# Minibinder mutations against a RES domain-containing protein

The target was a RES domain-containing protein from Gammaproteobacteria.

Target sequence: MIESRYWKSDLVKYANSFKPVAKPAYYSEKKQVNFEKDVILSLFMVRKLGESLKLSSKTLKSGFTVFSSLSIKQVHNMNFYDIDGLYDLQTETKYSKNVQFISNQLIHGRAIYAYRDSSRNWAGIYTCSDFERDKRIYRIPVSTIIEILETAANDYPTKIDYIYCSKKQDYIVTTN

Starting minibinder sequence: QKPEFNYAYLARRIYEILEAALKQSLAIQKEALKHVEKIMEKMQASGSDDPEIWNELLALRERLKEAIAQ

Predicted complex (target, then binder):
């Protein structure tokens, strides 16, 4: 059993740490490693809260904005650094995806590429699975990550419903 | 907006794979040399200033050139 109020408090701290600042620090390796780690850990926490019935079904079904860009060149172990040569990053398709999709991309993605915007703040993560690396890459804006964390942190379900589904021969569990 | 990547960080992530090419065929050594030079070019163009990985890439470039020449 997860004691959710402490975890949800920490999600707020993660979300605040991802927000842009007026004078961001210089571009160090350690800061990038920490940003990537914090994104992964915070989304892992959201995933565990959902699995522990501490998030409502509404939150788990909510759509959050992500983007994709198509592959223009085959990816392999010697060229994966060349993201803007491998994918058409200037052309994007917009998607609405739930927490499970986004967390799976961030936790299980083969490649994770944090990026900054022109203000030098962290602006998001490009990620792809090994299966899709020659098809498309997803861009998950930091604003999407913040929105997920804040939605989860403010979600305190008060009711658990068990509805038997004869098709599954099992219960569908919903939280409200 | 154009995303800005840390090519010094990416160079660290790929370094061991490129270094492993020293023990491989001539064709693989030539391919690795091409990518060492491209990463260094991207580091310069993006202002990714990391003297440690830069010097490692310089040394690897020369080792690959020497291996190719043999």
């Amino acid at each position: 059993m997860i004691e959710s109020r402490y975890w949800k408090s920490d999600l707020v701290k993660y979300a605040n740490s991802f927000k842009p600042v007026a004078k961001p620090a210089y571009y160090s390796e350690k800061k990038q490693v920490n940003f990537e780690k914090d994104v992964i850990l915070s989304l892992f926490m959201v995933r565990k809260l959902g699995e522990s019935l501490k998030l409502s079904s509404k939150t788990l079904k909510s759509g959050f904005t992500v983007f994709s860009s198509l592959s223009i060149k085959q990816v392999h172990n010697m060229n994966f650094y060349d993201i803007d040569g491998l994918y058409d990053l200037q052309t994007e398709t917009k998607y609405s995806k739930n927490v499970q999709f986004i967390s799976n991309q961030l936790i299980h993605g083969r490649a994770i590429y944090a990026y900054r915007d022109s203000s030098r703040n962290w602006a998001g993560i490009y990620t792809c699975s090994d299966f899709e690396r020659d098809k498309r890459i997803y861009r998950i804006p930091v604003s999407t990550i913040i929105e997920i964390l804040e939605t989860a942190a403010n979600d305190y379900p008060t009711k658990i419903d068990y509805i038997y589904c004869s098709k599954k021969q099992d219960y569908i569990v919903t939280t409200n | 907006q154009k995303p800005e990547f840390n090519y010094a960080y990416l160079a660290r992530r790929i370094y061991e794979i490129l270094e492993a090419a020293l023990k491989q065929s001539l064709a693989i050594q030539k391919e690795a040399l091409k990518h060492v030079e491209k990463i260094m070019e991207k580091m310069q163009a993006s202002g990714s200033d990391d003297p440690e990985i830069w010097n490692e890439l310089l040394a690897l470039r020369e080792r690959l050139k020497e291996a190719i020449a043999q």

All structures, and every gain, loss or lack of change in binding described here, were computed rather than measured.

## 1. E4F and R12E

The first candidate carried two mutations in the starting design, which was the initial reference (the best design so far). The binder's loop residue Glu4 had formed backbone hydrogen bonds with the target's Tyr27 and Arg116, and Arg12, in helix 1, had formed a salt bridge with the target's Glu29.

Predicted affinity was essentially unchanged, and neither mutation was retained. Phe4 kept the bond to Arg116, lost the one to Tyr27 and lay against the target's Arg116, Asp117 and Ser118. Glu12 placed a negative charge near Glu29. Either both changes mattered little, or the added packing offset the repulsion.

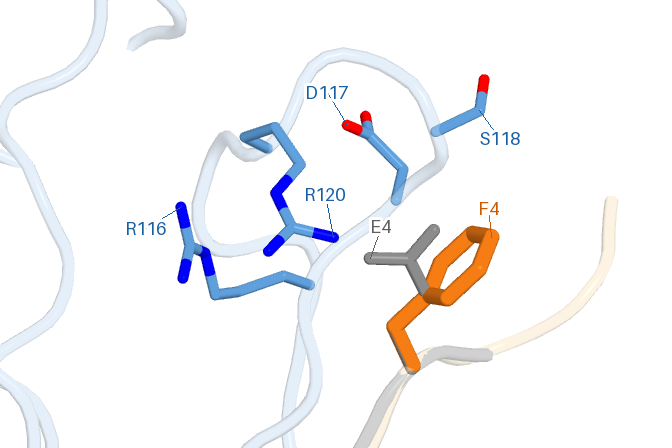
E4F beside the target's Arg116, Asp117, Ser118 and Arg120, with the old side chain in gray, the new one in orange and target residues in blue. Here and below, any dashes link polar atoms that lie close in one sampled model; only those that persist from model to model count as bonds in the text.

## 2. I14V

Ile14, in the binder's helix 1, had rested against the target's Met78, Phe80 and Tyr81. Its replacement by valine was predicted to boost binding, and this candidate became the reference.

Val14 touched the same three residues, so the contacts did not explain the gain. Valine keeps the branched, hydrophobic character of isoleucine with one carbon fewer, and may have fitted this patch more easily.

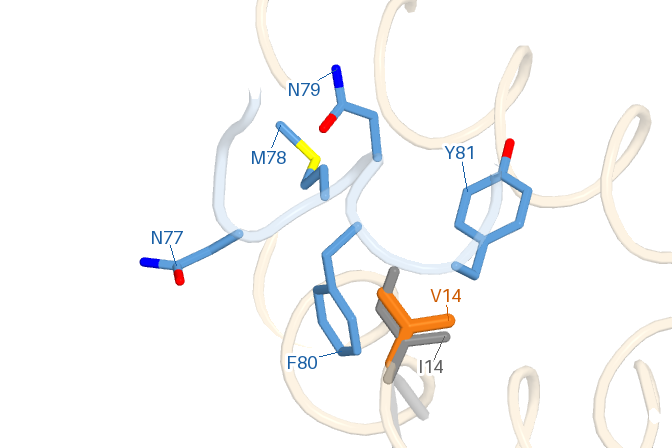
I14V with the target's Met78, Phe80 and Tyr81.

## 3. F5M

Phe5, in the binder's N-terminal loop, had nestled among the target's Ile83, Leu89, Tyr113, Tyr115 and Tyr126. The methionine candidate scored far below the reference in silico and was discarded.

Met5 reached only Tyr113 and Tyr126. Elsewhere, the binder's Asn6 gained a hydrogen bond to the target's Gln32, and its Arg13 met Tyr113, without making up the deficit. A slender, flexible side chain probably could not fill this hydrophobic pocket as a flat ring did.

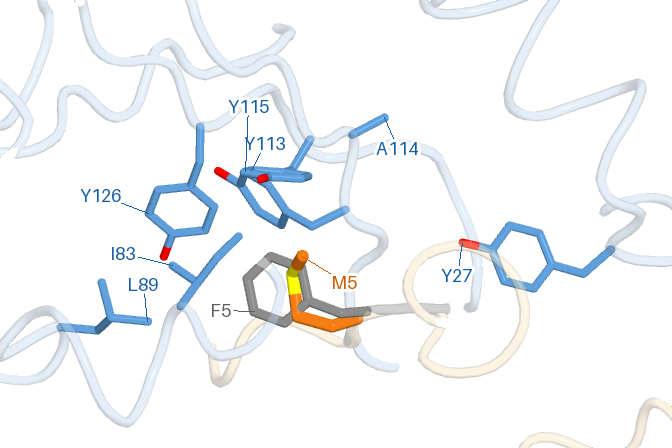
F5M with the target's Ile83, Leu89, Tyr113, Tyr115 and Tyr126.

## 4. Y9Q

The binder's Tyr9, in helix 1, had lain along the target's Glu29, Gln32, Val33 and Glu36, forming a hydrogen bond with Glu36. Glutamine left predicted affinity about level, and the reference stood.

Gln9 touched only Gln32, with which it formed a hydrogen bond. The binder's Asn6 also bonded to Gln32, and its Arg13 gained a salt bridge with Glu36. On this largely polar target helix, such interactions may have compensated for the missing ring.

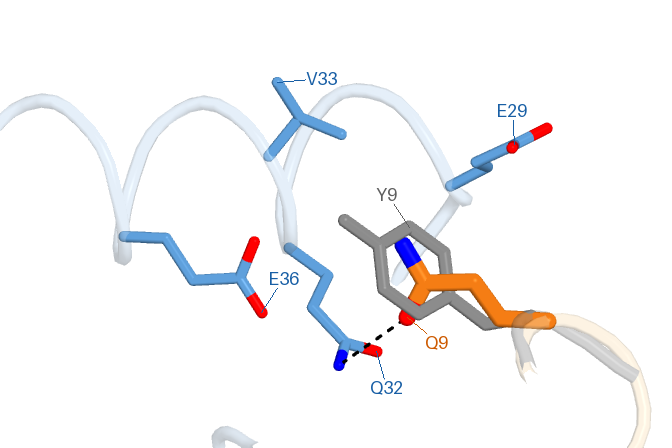
Y9Q with the target's Glu29, Gln32, Val33 and Glu36.

## 5. P3E

Pro3, in the binder's N-terminal loop, had sat against the target's Tyr115 and Tyr126. With glutamate there, the candidate underperformed in silico and was dropped.

Glu3 kept both contacts and added a hydrogen bond to Tyr126 and a salt bridge with the target's Arg139, but it also approached the target's Glu92. That repulsion, together with the cost of stripping water from a charge beside aromatic rings, may have outweighed the new bonds.

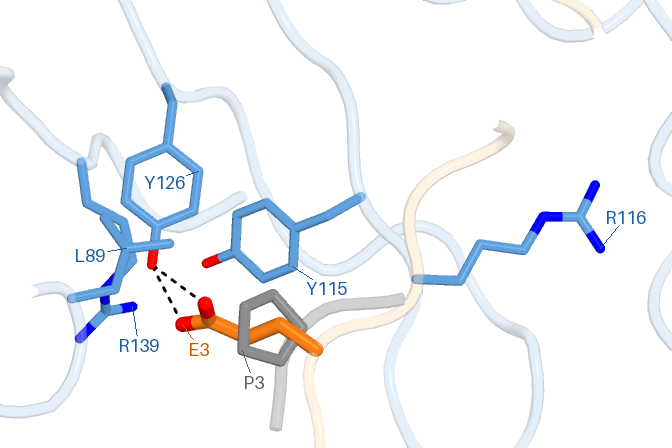
P3E with the target's Tyr115, Tyr126 and Arg139.

## 6. R12S

This mutation changed only the binder's Arg12, the salt-bridge partner of the target's Glu29. The candidate performed on a par with the reference in silico and was not adopted.

Ser12 made only marginal contact with Glu29. Together with the charge reversal in candidate 1, this suggested that the bridge contributed little, as is common for ion pairs that compete with water.

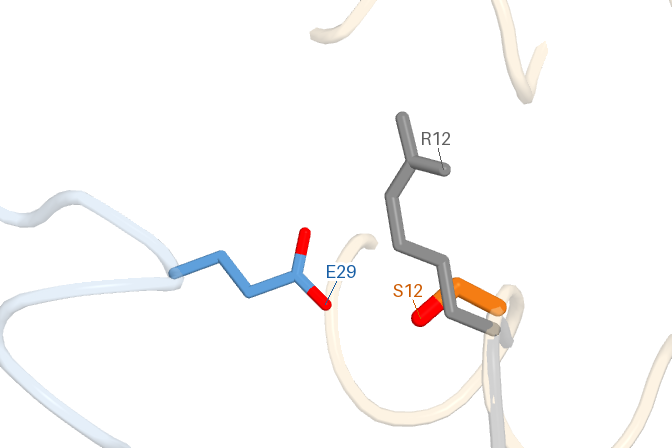
R12S with the target's Glu29.

## 7. F5H and Y9F

Two aromatic binder residues were exchanged together. Phe5 had occupied the target pocket running from Ile83 to Tyr126, and Tyr9 had covered the target helix from Glu29 to Glu36. Predicted affinity was much lower, so both mutations were rejected.

His5 touched only Tyr113 and Tyr126. Phe9 contacted the target's Glu29, Gln32, Val33 and Tyr113, but had no hydroxyl for Glu36, which paired with the binder's Arg13 instead. The effects were not separated, although the smaller, more polar histidine was the likelier cause because it lost the same pocket contacts as Met5.

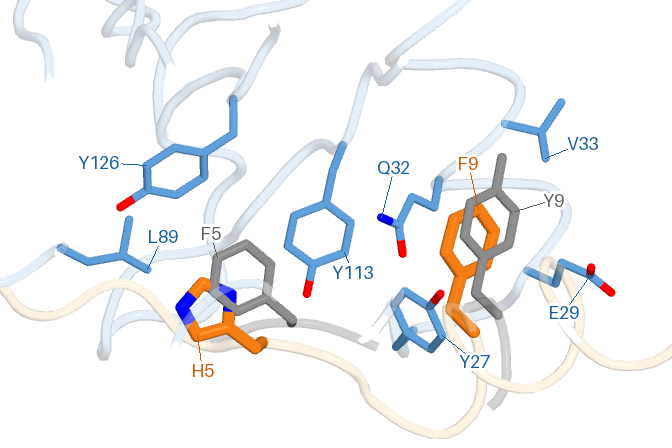
F5H and Y9F with the target's Glu29, Gln32, Val33, Leu89, Tyr113 and Tyr126.

## 8. P3M and E31K

The binder's Pro3 had contacted the target's Tyr115 and Tyr126, while Glu31, in helix 2, had leaned on the target's Met78. The double mutation had no appreciable effect on predicted binding and was not carried forward.

Met3 preserved both tyrosine contacts, whereas Lys31 only grazed Met78. Position 3 therefore seemed to accept a nonpolar side chain other than proline, consistent with charge having been the difficulty for Glu3.

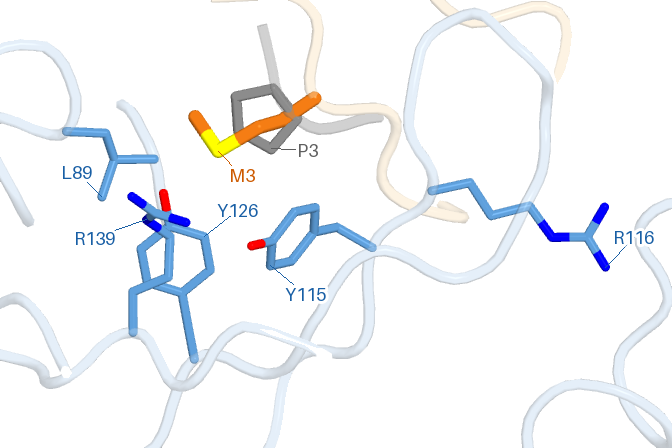
P3M with the target's Tyr115 and Tyr126.

## 9. I17L and E31D

Ile17, in the binder's helix 1, had touched the target's Asn77, and Glu31 had touched the neighboring Met78. Together, the mutations were predicted to diminish binding, and the reference was kept.

Leu17 still met Asn77, while the shorter Asp31 largely withdrew from Met78. Lys31 had done likewise without a net penalty, so the contacts offered no clear explanation. Leucine's different branching or aspartate's weaker preference for helices could have been responsible.

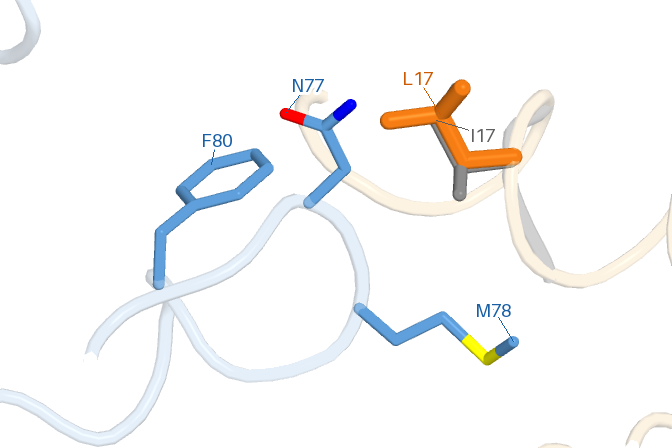
I17L with the target's Asn77, Met78 and Phe80.

## 10. H35Y and K42M

Both mutations lay in the binder's helix 2. His35 had fitted against the target's Met78, Asn79 and Tyr81, with a hydrogen bond to Tyr81, and Lys42 had formed salt bridges with the target's Asp82 and Asp84. The candidate underperformed by a wide margin in silico and was set aside.

Tyr35 kept those neighbors, bonded to Tyr81 through the backbone and added a hydrogen bond to the target's His76. Met42 touched Tyr81 and Asp82 but could form neither salt bridge. Lost charge pairing and a bulkier ring at position 35 may both have contributed.

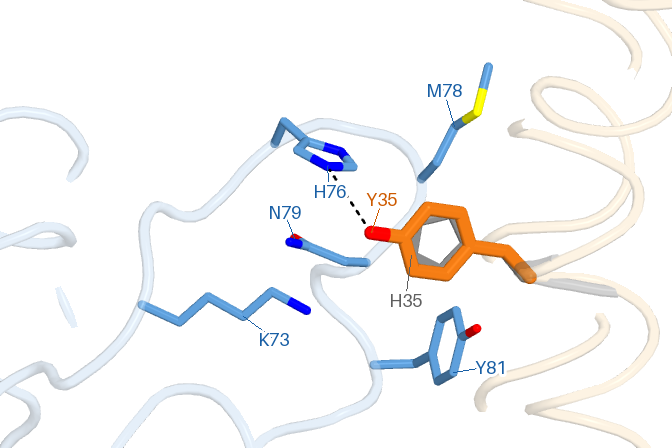
H35Y with the target's His76, Met78, Asn79 and Tyr81.

## 11. F5V

Valine replaced the binder's Phe5, whose ring had spanned the target's Ile83, Leu89, Tyr113, Tyr115 and Tyr126. The mutation was predicted to diminish binding sharply and was not kept.

Val5 contacted Tyr126 alone, and the binder's adjacent Asn6 lost its backbone hydrogen bond to the target's Tyr27. As with methionine, hydrophobicity alone appeared insufficient, and the pocket seemed to need the size and shape of a phenyl ring.

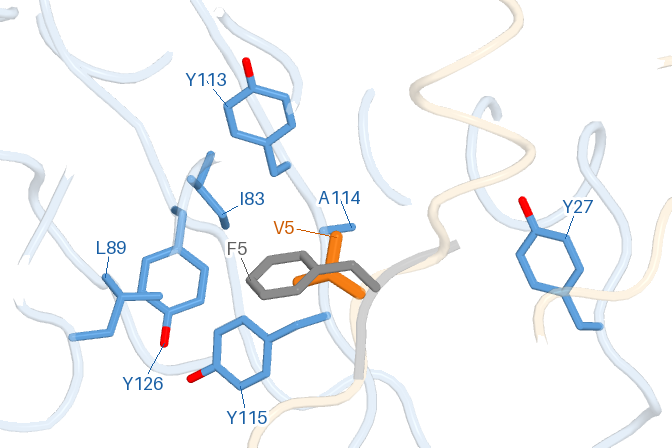
F5V with the target's Tyr27, Ile83, Leu89, Tyr113, Tyr115 and Tyr126.

## 12. L10W

In the reference, Leu10 of the binder's helix 1 had contacted the target's Tyr81 and Tyr113. The tryptophan candidate scored about the same in silico, so leucine remained.

Trp10 additionally reached the target's Phe80 and Ile112. However, the binder's Phe5 lost contact with Tyr113, and its Arg13 lost a hydrogen bond to the backbone of Ile112. The large ring apparently gained surface at its neighbors' expense.

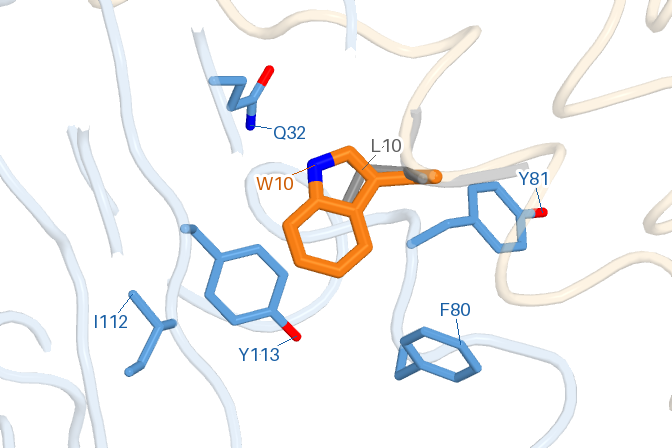
L10W with the target's Phe80, Tyr81, Ile112 and Tyr113.

## 13. E31P and K38L

In the binder's helix 2, Glu31 had rested on the target's Met78, and Lys38 had formed a salt bridge with the target's Asp82. Predicted affinity hardly moved, and neither mutation was adopted.

Pro31 scarcely reached Met78, and Leu38 traded the salt bridge for contact with the target's Tyr81. Nonpolar packing may have replaced the ion pair, with the binder's Lys42 still available to Asp82. Proline often disrupts helices, but no net cost was evident in this pairing.

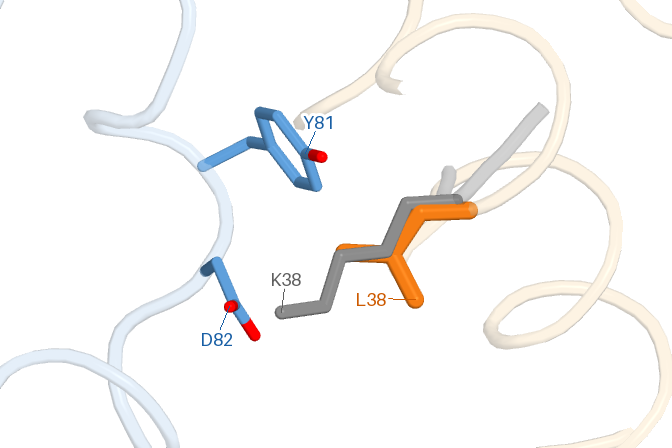
K38L with the target's Tyr81 and Asp82.

## 14. H35Y

This candidate isolated the mutation of the binder's His35, which had contacted the target's Met78, Asn79 and Tyr81. It scored below the reference in silico, though less severely than candidate 10, and was discarded.

Tyr35 again added a hydrogen bond to the target's His76 and bonded to Tyr81 through the backbone. More contacts thus brought no predicted benefit, perhaps because histidine's compact ring suited this loop better. The comparison also implied that K42M had deepened the earlier loss.

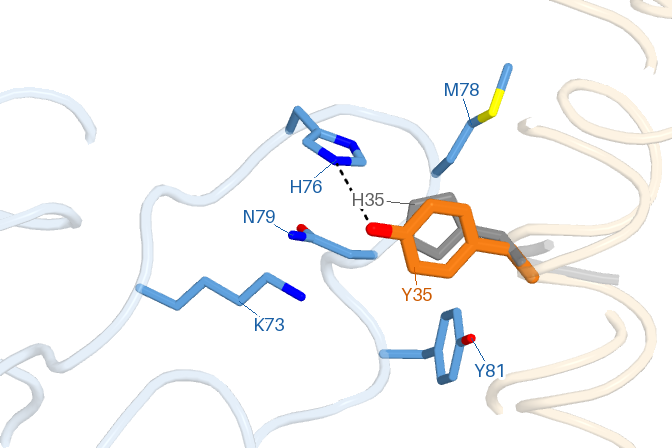
H35Y with the target's Lys73, His76, Met78, Asn79 and Tyr81.

## 15. K42G

The binder's Lys42 had paired with the target's Asp82 and Asp84. With glycine in its place, predicted affinity was lower, and lysine was retained.

Gly42 made no lasting contact with the target. Farther away, the binder's Phe5 and Asn6 lost interactions with the target's Tyr113 and Tyr27, respectively. Glycine may have loosened helix 2, but the feature shared with Met42 was the loss of both salt bridges, suggesting that positive charge mattered here.

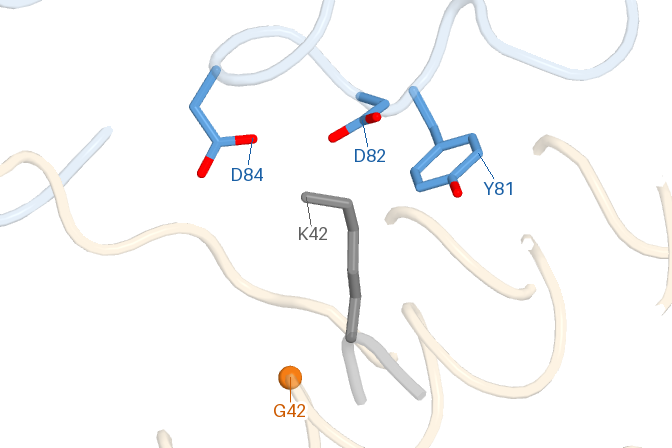
K42G with the target's Tyr81, Asp82 and Asp84.

## 16. Q1S and I39V

In the reference, the binder's N-terminal Gln1 had made no persistent target contact, while Ile39, in helix 2, had lain against the target's Tyr81. The candidate outperformed the reference in silico, and both mutations were carried forward.

Ser1 brushed the target's Asp117 and Ser118, and Val39 kept the contact with Tyr81. These small differences did not explain the gain, and neither mutation was tested alone. An easier fit around Tyr81, as proposed for Val14, was one possibility.

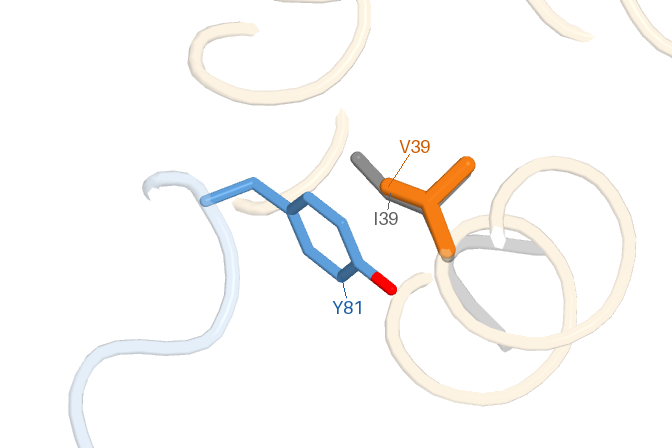
I39V with the target's Tyr81.

## Final design and target preferences

Candidate 16 was the best design overall, combining Q1S, I14V and I39V. It scored far above the starting design in silico, and its interface was predicted with confidence.

Final minibinder sequence: SKPEFNYAYLARRVYEILEAALKQSLAIQKEALKHVEKVMEKMQASGSDDPEIWNELLALRERLKEAIAQ

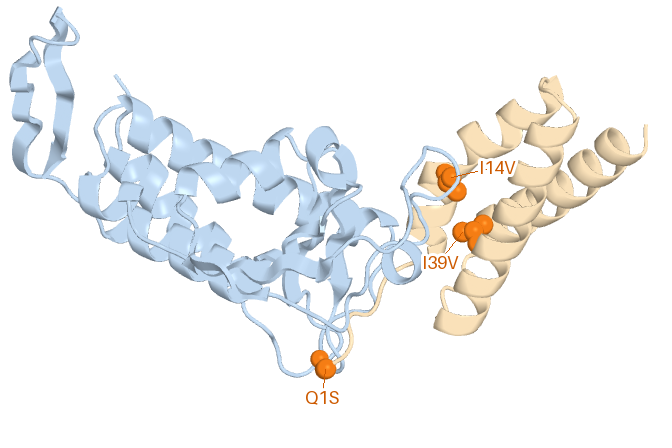
The final complex, with the target in pale blue, the binder in pale orange and the side chains that differ from the start as orange spheres.

The predictions most strongly favored phenylalanine at binder position 5, in the target pocket formed by Ile83, Leu89, Tyr113, Tyr115 and Tyr126. Every candidate with a smaller or more flexible side chain there fared far worse. Beside it, position 3 suited a nonpolar residue such as proline or methionine rather than glutamate.

Along the target loop from Asn77 to Asp84, the predictions favored compact side chains and a complementary charge. These were valine at binder position 14, histidine rather than tyrosine at 35, and lysine at 42, facing Asp82 and Asp84. Valine at 39 was supported only alongside Ser1, and Leu17 was disfavored only alongside Asp31. Binder positions 9, 10 and 12 tolerated substitution, as did 4, 31 and 38 in some double mutants. Overall, the predictions favored keeping the aromatic anchor and the charge at position 42, and avoiding bulk or charge added merely to make more contacts.